# An antibody Fv against Tropheryma whipplei TW312

The starting design is an antibody Fv that sits across a loop and the neighbouring strand and helical surface of the UPF0102 protein TW312 from Tropheryma whipplei. All structures and binding effects here are computed, not measured in a laboratory.

Target: MTHDVSKYALGRIAEDKACNYLSVNGYIVLDRNWYCRFGELDIIARKNGVIVAVEVKGGKRNADYPICNITVKKLSKLTFLLKAWLHENKLNEFCIDLRIDAVSVTFIPELQIRHFVGIL

Starting design: VH: QVQLVQSGAEVKKPGSSVKVSCKASGGTLNNYWVHWVRQAPGQGLEWMGIIHVTRGVTYYNQRFKGRVTITADESTSTAYMELSSLRSEDTAVYYCARDPRLESGISGILVWGQGTLVTVSS VL: DIVMTQTPLSLSVTPGQPASISCRSSQSLYDPFLGNMLHWYLQKPGQSPQLLIYEASKRLSGVPDRFSGSGSGTDFTLKISRVEAEDVGVYYCMQHRPDSVTFGQGTKLEIK

The two are predicted to dock like this:
């Protein structure tokens, strides 16, 4: 049992909000919470022939600004994982444009969703 | 420190199934990835598949074409491998093996069970 | 599927002499995040495999420094600078993808 239940619930709600945001902005969500032995991807989505791994960052307050912690090393990991997801789904990475995005979701004083397209 | 203890040797007839268990002693399988690898007599190592014990995510070697099923029981810290429609060429020693945690910085398979001999004979 | 090819399949070495084992993959094993996803194992007679070298060149703690790994991409080498009696067994290279693992055929090392 996790001792951080409100943080866990915040993360689940943030991911749901991110998926809804992506859908209303023309993305097709292909997968969520995908795992392999080298890590995990939050959301995989497609728009206009581009397959995008979307890292979701939830925060309680809008001033928390939760996106600032995505490092170059994390980006390399997400890129590797997205290619692994393609391989599992029998998609040729040499025929498909790939992208890594981030979405931050904060709730107080009001719901705020910020989408960072192509964070590298 | 952790040991992987596997179930005992088995003799099976062609067409039957076998289920081999792998239990952690002095440690846990929970939140670890566990492989199954087999070795026919006088032959090399052949990877069968992997499971994340807690999340239940699996990957299989396609050479077994759905004959292998890997499961786990987090409450007992035990992984299982079931191989169905057995043939004489399935006679082998079957190993379980636990990956290290990614945080360790080691990426190779590190902890191996003692192996379980499965003999398929008519 | 990735095919892993080891050469030679058998070595007979005088104690104190060097040994070299080659491993080739059908596809590059290099990734900018994980490096070279190639590992070396020794299976001593009657034992389970044991890890020697991970990520092509990283020696596991407790493995003697006479063992070294090198290579990148598709071509990898395990070297033993001076073979000892305790080094007898079968050596395997292993590729390590998220959804698959493939071992080489093995190289049996014996003492002359």
């Amino acid at each position: 049992m996790t001792h951080d239940v409100s943080k866990y619930a915040l993360g689940r709600i943030a991911e749901d909000k991110a998926c809804n945001y992506l859908s209303v902005n023309g993305y097709i969500v292909l997968d969520r919470n995908w795992y392999c032995r080298f890590g995990e991807l939050d959301i995989i989505a497609r728009k206009n022939g581009v397959i995008v791994a979307v890292e979701v960052k939830g925060g309680k307050r809008n001033a928390d600004y939760p996106i600032c912690n995505i490092t170059v090393k994390k980006l390399s990991k997400l890129t590797f994982l997205l290619k692994a997801w393609l391989h599992e789904n029998k998609l040729n990475e040499f025929c498909i444009d790939l992208r890594i995005d981030a979405v931050s979701v904060t709730f107080i004083p009001e719901l705020q969703i910020r989408h960072f397209v192509g964070i590298l | 420190q952790v040991q992987l203890v596997q179930s005992g040797a088995e003799v099976k007839k062609p067409g039957s199934s076998v289920k081999v268990s792998c239990k952690a002693s002095g440690g846990t399988l929970n939140n670890y990835w566990v492989h199954w690898v087999r070795q026919a007599p006088g032959q090399g190592l052949e990877w069968m598949g992997i499971i994340h014990v807690t999340r239940g995510v699996t990957y299989y070697n396609q050479r077994f074409k759905g004959r292998v099923t890997i499961t786990a029981d987090e409450s007992t810290s035990t992984a299982y491998m079931e191989l169905s429609s057995l043939r004489s060429e399935d006679t082998a020693v079957y190993y379980c093996a636990r990956d290290p945690r990614l945080e360790s910085g080691i990426s190779g398979i590190l902890v191996w069970g003692q192996g379980t001999l499965v003999t398929v004979s008519s | 599927d990735i095919v892993m090819t080891q050469t030679p399949l058998s070595l007979s070495v005088t104690p104190g002499q060097p040994a070299s084992i080659s491993c080739r993959s059908s596809q590059s094993l290099y990734d900018p995040f994980l490096g070279n996803m190639l590992h070396w194992y020794l299976q001593k007679p009657g034992q389970s495999p044991q890890l020697l070298i991970y990520e092509a060149s990283k020696r596991l703690s407790g493995v003697p420094d006479r063992f070294s790994g090198s290579g990148s991409g598709t071509d990898f080498t395990l070297k033993i600078s001076r073979v000892e009696a305790e080094d007898v067994g079968v050596y395997y290279c292993m590729q390590h993808r998220p959804d698959s693992v493939t071992f080489g055929q093995g190289t049996k090392l014996e003492i002359k």

Binder residues carry H: or L: for the heavy or light chain and are numbered sequentially, not by an antibody scheme. Target residues have no prefix.

The target loop presents Arg37 to H:Asp99 and L:His96, and Phe38 to a largely nonpolar patch formed by both chains. CDR-H2 lies along Tyr35 on the strand and reaches the helical Glu88, while CDR-L1 gathers around the helical Phe80.

## The aromatic patch and the strand edge

The first design, L:Leu34Val, comes out slightly ahead in the prediction and becomes the incumbent, the design to beat. Valine touches Phe38 and Phe80 just as leucine does, so the contacts leave the small gain unexplained.

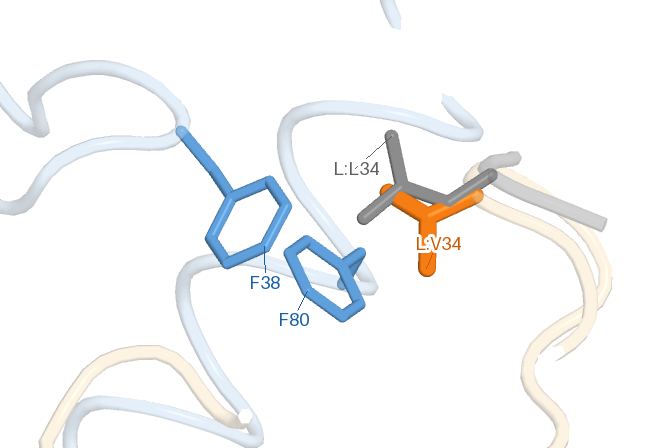
L:Leu34Val beside Phe38 and Phe80, with the old side chain gray, the new one orange and target residues blue. Here and below, any dashes link polar atoms that lie close in one sampled model; some don't hold up in repeat predictions, and the text doesn't count them.

H:Val57Lys is predicted to bind better and is carried forward. Valine simply rests against Tyr35; lysine keeps that contact and adds backbone hydrogen bonding with it and a salt bridge to Glu88. This probably outweighs the loss of the H:Tyr59 bond to the Tyr35 backbone.

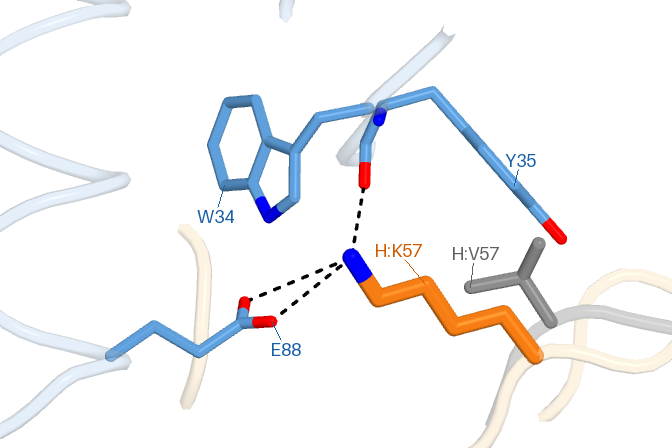
H:Val57Lys with Trp34, Tyr35 and Glu88.

L:Asp31Tyr brings a large predicted loss. Tyrosine still meets Phe80, but L:Val34 loses Phe38 and Phe80, and L:Met37 loses Phe80. The added ring may crowd its neighbours off the patch.

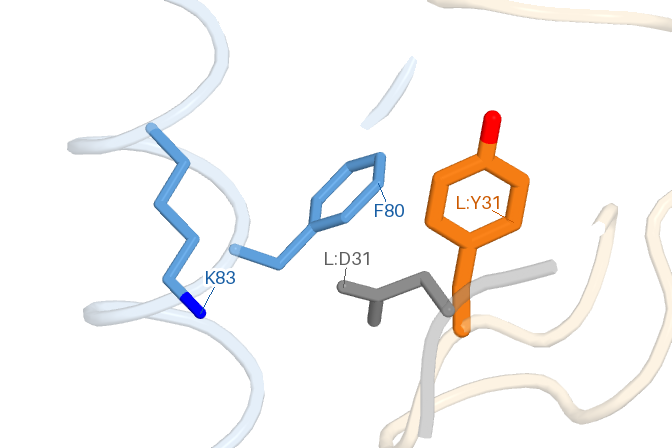
L:Asp31Tyr with Phe80 and Lys83.

The pair L:Asp31Tyr/L:Phe33Gly comes out about level with the incumbent, which stays. Glycine gives up the ring's packing against Ser76, Lys77 and Phe80, while L:Val34 keeps Phe80 this time. Since tyrosine alone fares far worse, removing the nearby phenylalanine seems to offset its cost, perhaps by making room.

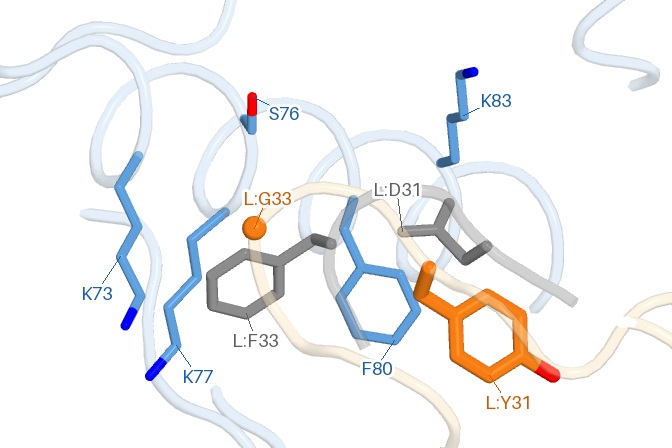
L:Asp31Tyr/L:Phe33Gly with Lys73, Ser76, Lys77, Phe80 and Lys83.

## Around the Arg37 and Phe38 loop

H:Asp99Trp is predicted to be harmful. Tryptophan lies against Arg37 but cannot replace the salt bridge, and L:His96 also lets go of the arginine. Bulk appears a poor substitute for charge here.

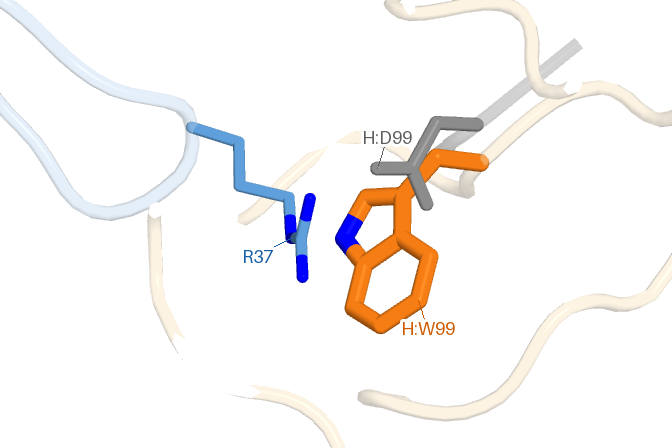
H:Asp99Trp beside Arg37.

L:Val34Ile leaves the prediction essentially unchanged, so valine stays. Both branched side chains reach Phe38 and Phe80. Elsewhere, Arg37 trades a hydrogen bond with L:His96 for one with the H:Ser107 backbone.

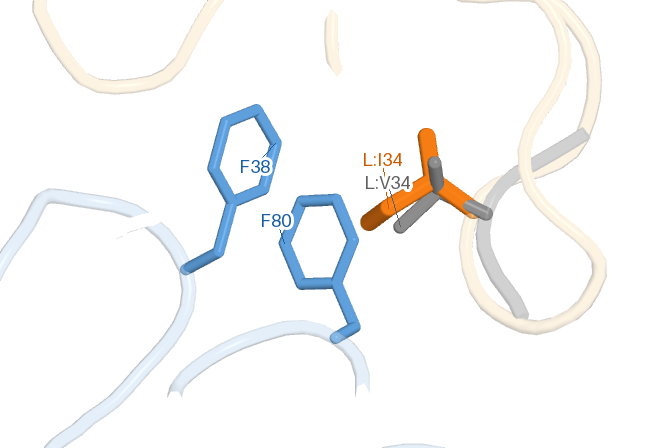
L:Val34Ile with Phe38 and Phe80.

H:Trp33Glu comes out behind in the prediction. Glutamate gains a salt bridge to Arg37 but loses the indole's contact with Tyr35 and Cys36, and H:His52 slips off Tyr35 too. A broad surface across the strand seems worth more than another charge pair.

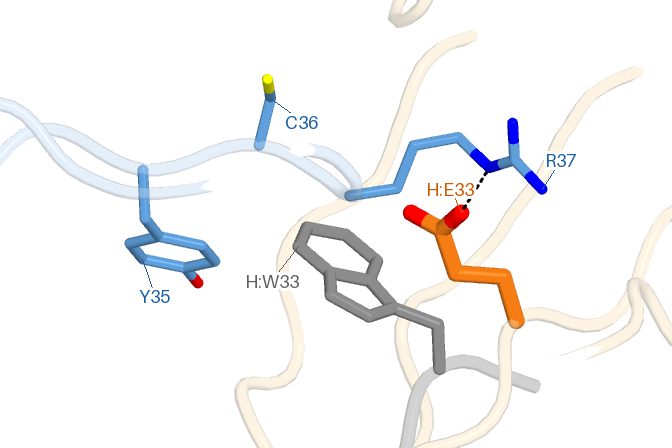
H:Trp33Glu with Tyr35, Cys36 and Arg37.

## Along the helical face

H:Tyr59Lys is predicted to be harmless but no improvement, and is not kept. Lysine touches Glu88 without tyrosine's hydrogen bond and forms no salt bridge there. A new bridge between L:Asp31 and Lys83 may compensate.

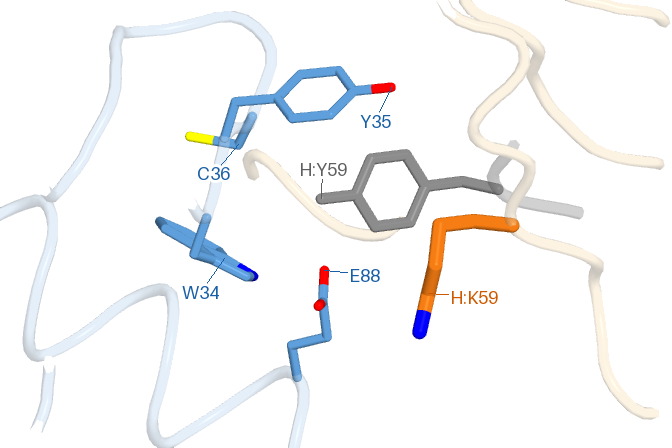
H:Tyr59Lys with Trp34, Tyr35, Cys36 and Glu88.

L:Phe33Gly/L:Val34Leu gives a predicted gain and becomes the incumbent. Glycine only grazes Ser76 and Lys77, while leucine reaches Lys77 as well as Phe38 and Phe80; H:His35 also gains a hydrogen bond to Arg37. Leucine trails valine slightly when L:Phe33 is present, so it may benefit from the vacated space, but neither swap can take the credit alone.

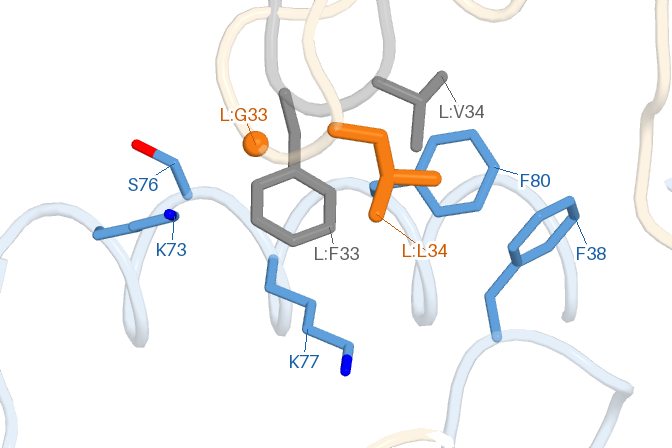
L:Phe33Gly/L:Val34Leu with Phe38, Lys73, Ser76, Lys77 and Phe80.

With L:Pro32Glu, the design is predicted to bind worse. Either residue only brushes Ser76, so local contacts explain little, although L:Asp99 loses its hydrogen bond to His87. Proline's rigid backbone may help shape CDR-L1.

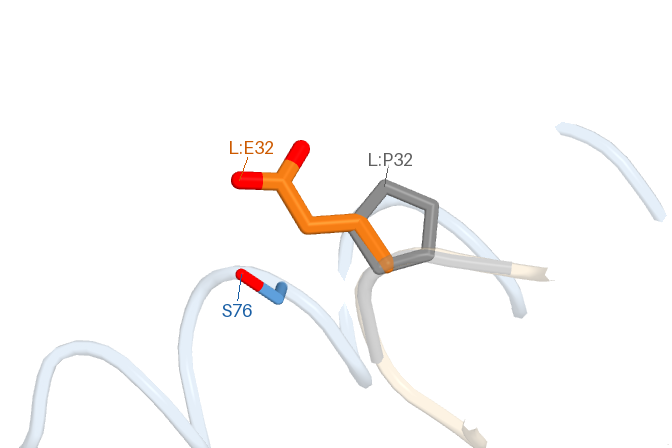
L:Pro32Glu beside Ser76.

## CDR-H2 against the strand

H:His52Val falls far behind in the prediction. Histidine lies against Tyr35, whereas with valine the complex cannot be placed reliably. A short, branched, nonpolar side chain may suit this spot poorly, but there are no trustworthy contacts to show why.

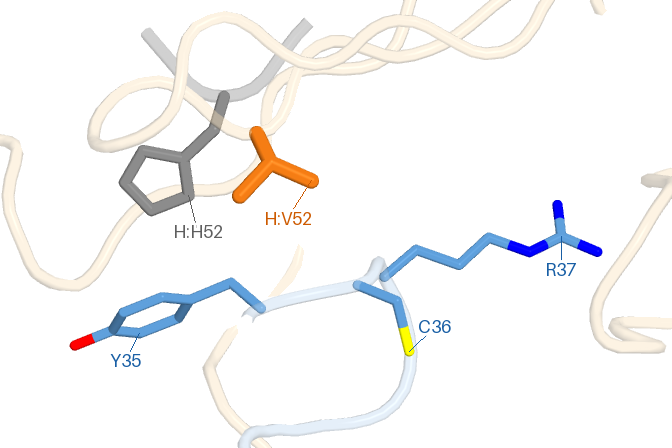
H:His52Val with Tyr35, Cys36 and Arg37.

H:Arg55Met is a predicted loss. Methionine preserves the contact with Tyr35 but forfeits arginine's salt bridge to Glu40 and hydrogen bond to the Asn33 backbone. That points to the charged tip as the useful part.

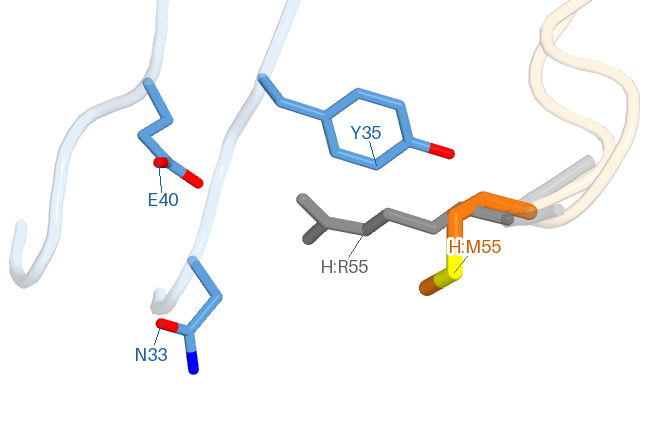
H:Arg55Met with Asn33, Tyr35 and Glu40.

H:Ile50Trp/H:Gly56Ser is predicted to bind far worse. The original residues make only glancing contact with Arg37 and Tyr35 respectively, and the variant has no dependable modelled position on the target. Tryptophan's bulk or the loss of glycine's backbone freedom could be responsible; this design cannot separate them.

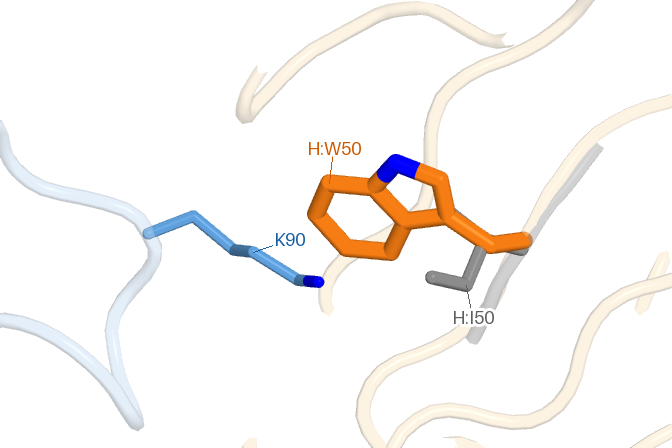
H:Ile50Trp with Lys90, the old binder laid onto the new pose.

## The CDR3 loops at the centre

H:Leu102Phe comes out behind in the prediction. The ring keeps Phe38 and adds Lys77, but Arg37 loses its salt bridge to H:Asp99 and its hydrogen bonds to H:His35 and L:His96. Its new bonds to the CDR-L3 backbone apparently do not make up the difference.

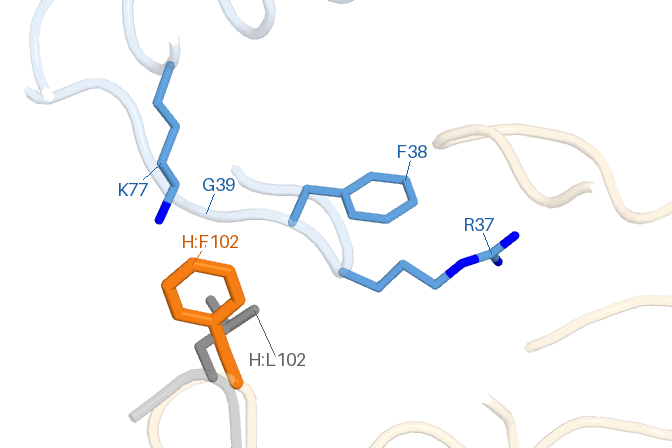
H:Leu102Phe with Arg37, Phe38, Gly39 and Lys77.

L:His96Asp is neutral in the prediction, and histidine stays. Aspartate replaces the hydrogen bond to Arg37 with a salt bridge and still touches Phe38. Losses elsewhere, including the H:His35 bond to Arg37, may cancel any benefit.

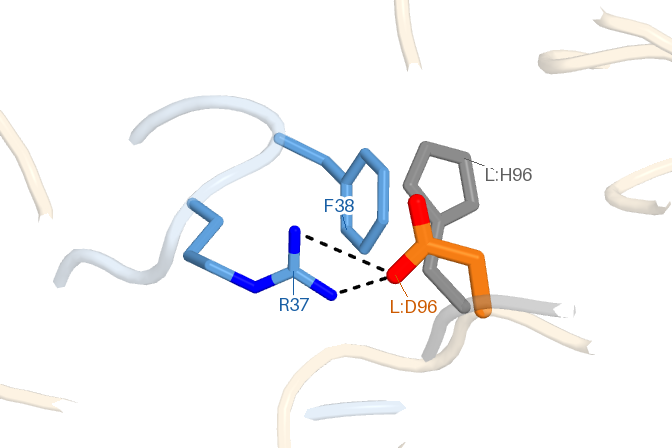
L:His96Asp with Arg37 and Phe38.

## The flanks at Tyr35 and Phe80

H:His52Asn makes no appreciable predicted difference and is not adopted. Asparagine meets Tyr35 as histidine does. Set beside the valine result, this suggests that a flat, polar group matters more than a ring.

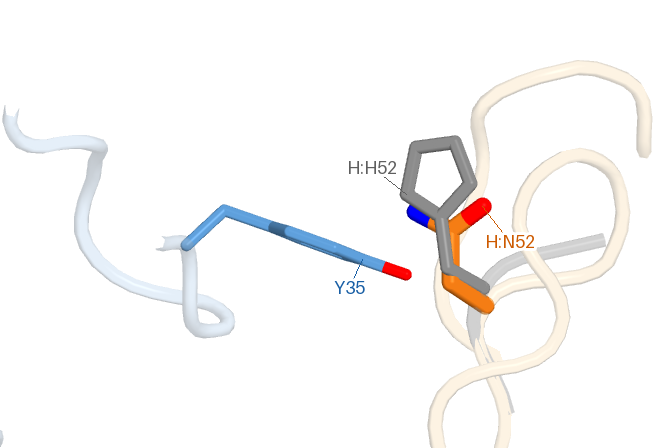
H:His52Asn beside Tyr35.

L:Asp31Tyr, now on the incumbent carrying L:Gly33 and L:Leu34, is predicted to bind worse. Tyrosine keeps the Phe80 contact, but L:Met37 again loses its own, and Arg37 loses its bonds to H:His35 and L:His96. Crowding with L:Phe33 is therefore unlikely to be tyrosine's only problem.

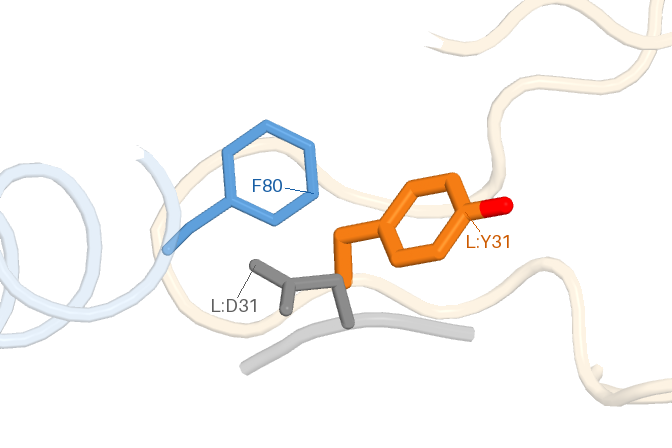
L:Asp31Tyr beside Phe80.

H:Tyr59His gives a slight predicted loss. Histidine scarcely reaches Glu88, which tyrosine both touches and hydrogen bonds. Lysine also lacks that bond yet holds level, so reach may count for more than the hydroxyl.

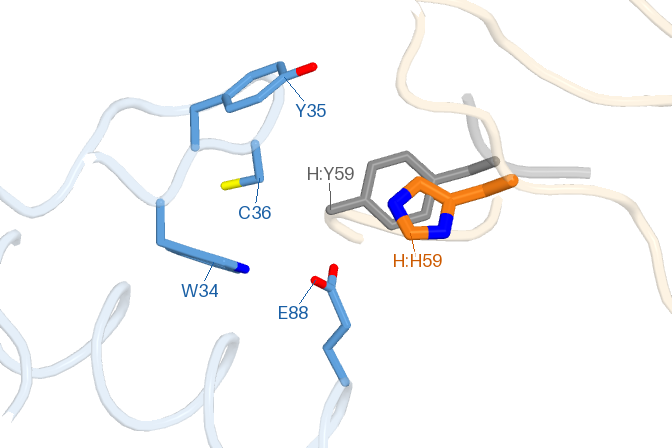
H:Tyr59His with Trp34, Tyr35, Cys36 and Glu88.

H:Arg55His is predicted to be harmful. Like methionine, histidine stays against Tyr35 but loses Glu40 and the Asn33 backbone, and the H:Lys57 backbone loses its bond to Tyr35. Arginine's length and charge together seem to fit this site.

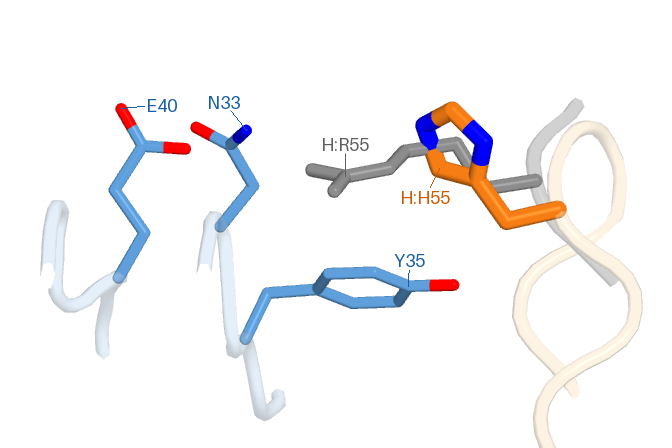
H:Arg55His with Asn33, Tyr35 and Glu40.

## The interface as a whole

The best design overall is the incumbent produced by L:Phe33Gly/L:Val34Leu. Because L:Leu34 is back in place, it differs from the start only by H:Val57Lys/L:Phe33Gly. It is predicted to bind far better than the start, with a confidently modelled interface.

Final design: VH: QVQLVQSGAEVKKPGSSVKVSCKASGGTLNNYWVHWVRQAPGQGLEWMGIIHVTRGKTYYNQRFKGRVTITADESTSTAYMELSSLRSEDTAVYYCARDPRLESGISGILVWGQGTLVTVSS VL: DIVMTQTPLSLSVTPGQPASISCRSSQSLYDPGLGNMLHWYLQKPGQSPQLLIYEASKRLSGVPDRFSGSGSGTDFTLKISRVEAEDVGVYYCMQHRPDSVTFGQGTKLEIK

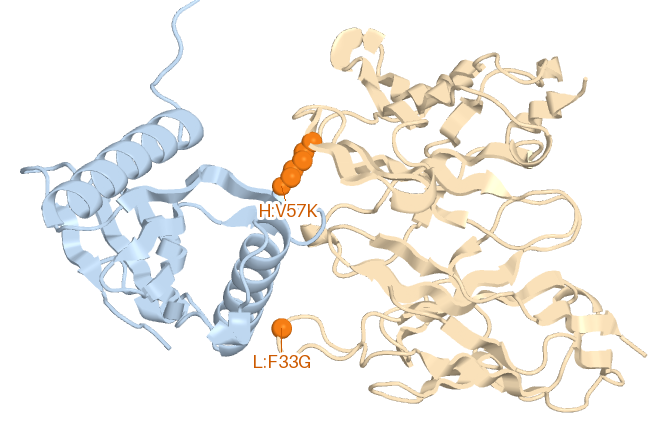
The whole final complex, with the target pale blue, the binder pale orange and side chains that differ from the start as orange spheres.

At the centre, the predictions favor surrounding Arg37 with an acid at H:Asp99, a broad aromatic at H:Trp33 and polar partners at H:His35 and L:His96, where aspartate also serves. Along Tyr35 they favor long, positive side chains, with H:Arg55 reaching Glu40 and H:Lys57 reaching Glu88. Nearby, H:His52 tolerates asparagine and H:Tyr59 tolerates lysine.

Over Phe38 and Phe80, they favor moderately sized nonpolar residues such as H:Leu102, L:Leu34 and L:Pro98, with L:Gly33 accompanying the light-chain leucine. They disfavor aromatic replacements for L:Asp31, H:Asp99 or H:Leu102, valine for H:His52, glutamate for L:Pro32, and the H:Ile50Trp/H:Gly56Ser pair. Above all, they argue against adding a contact at the cost of the existing hold on Tyr35 and Arg37.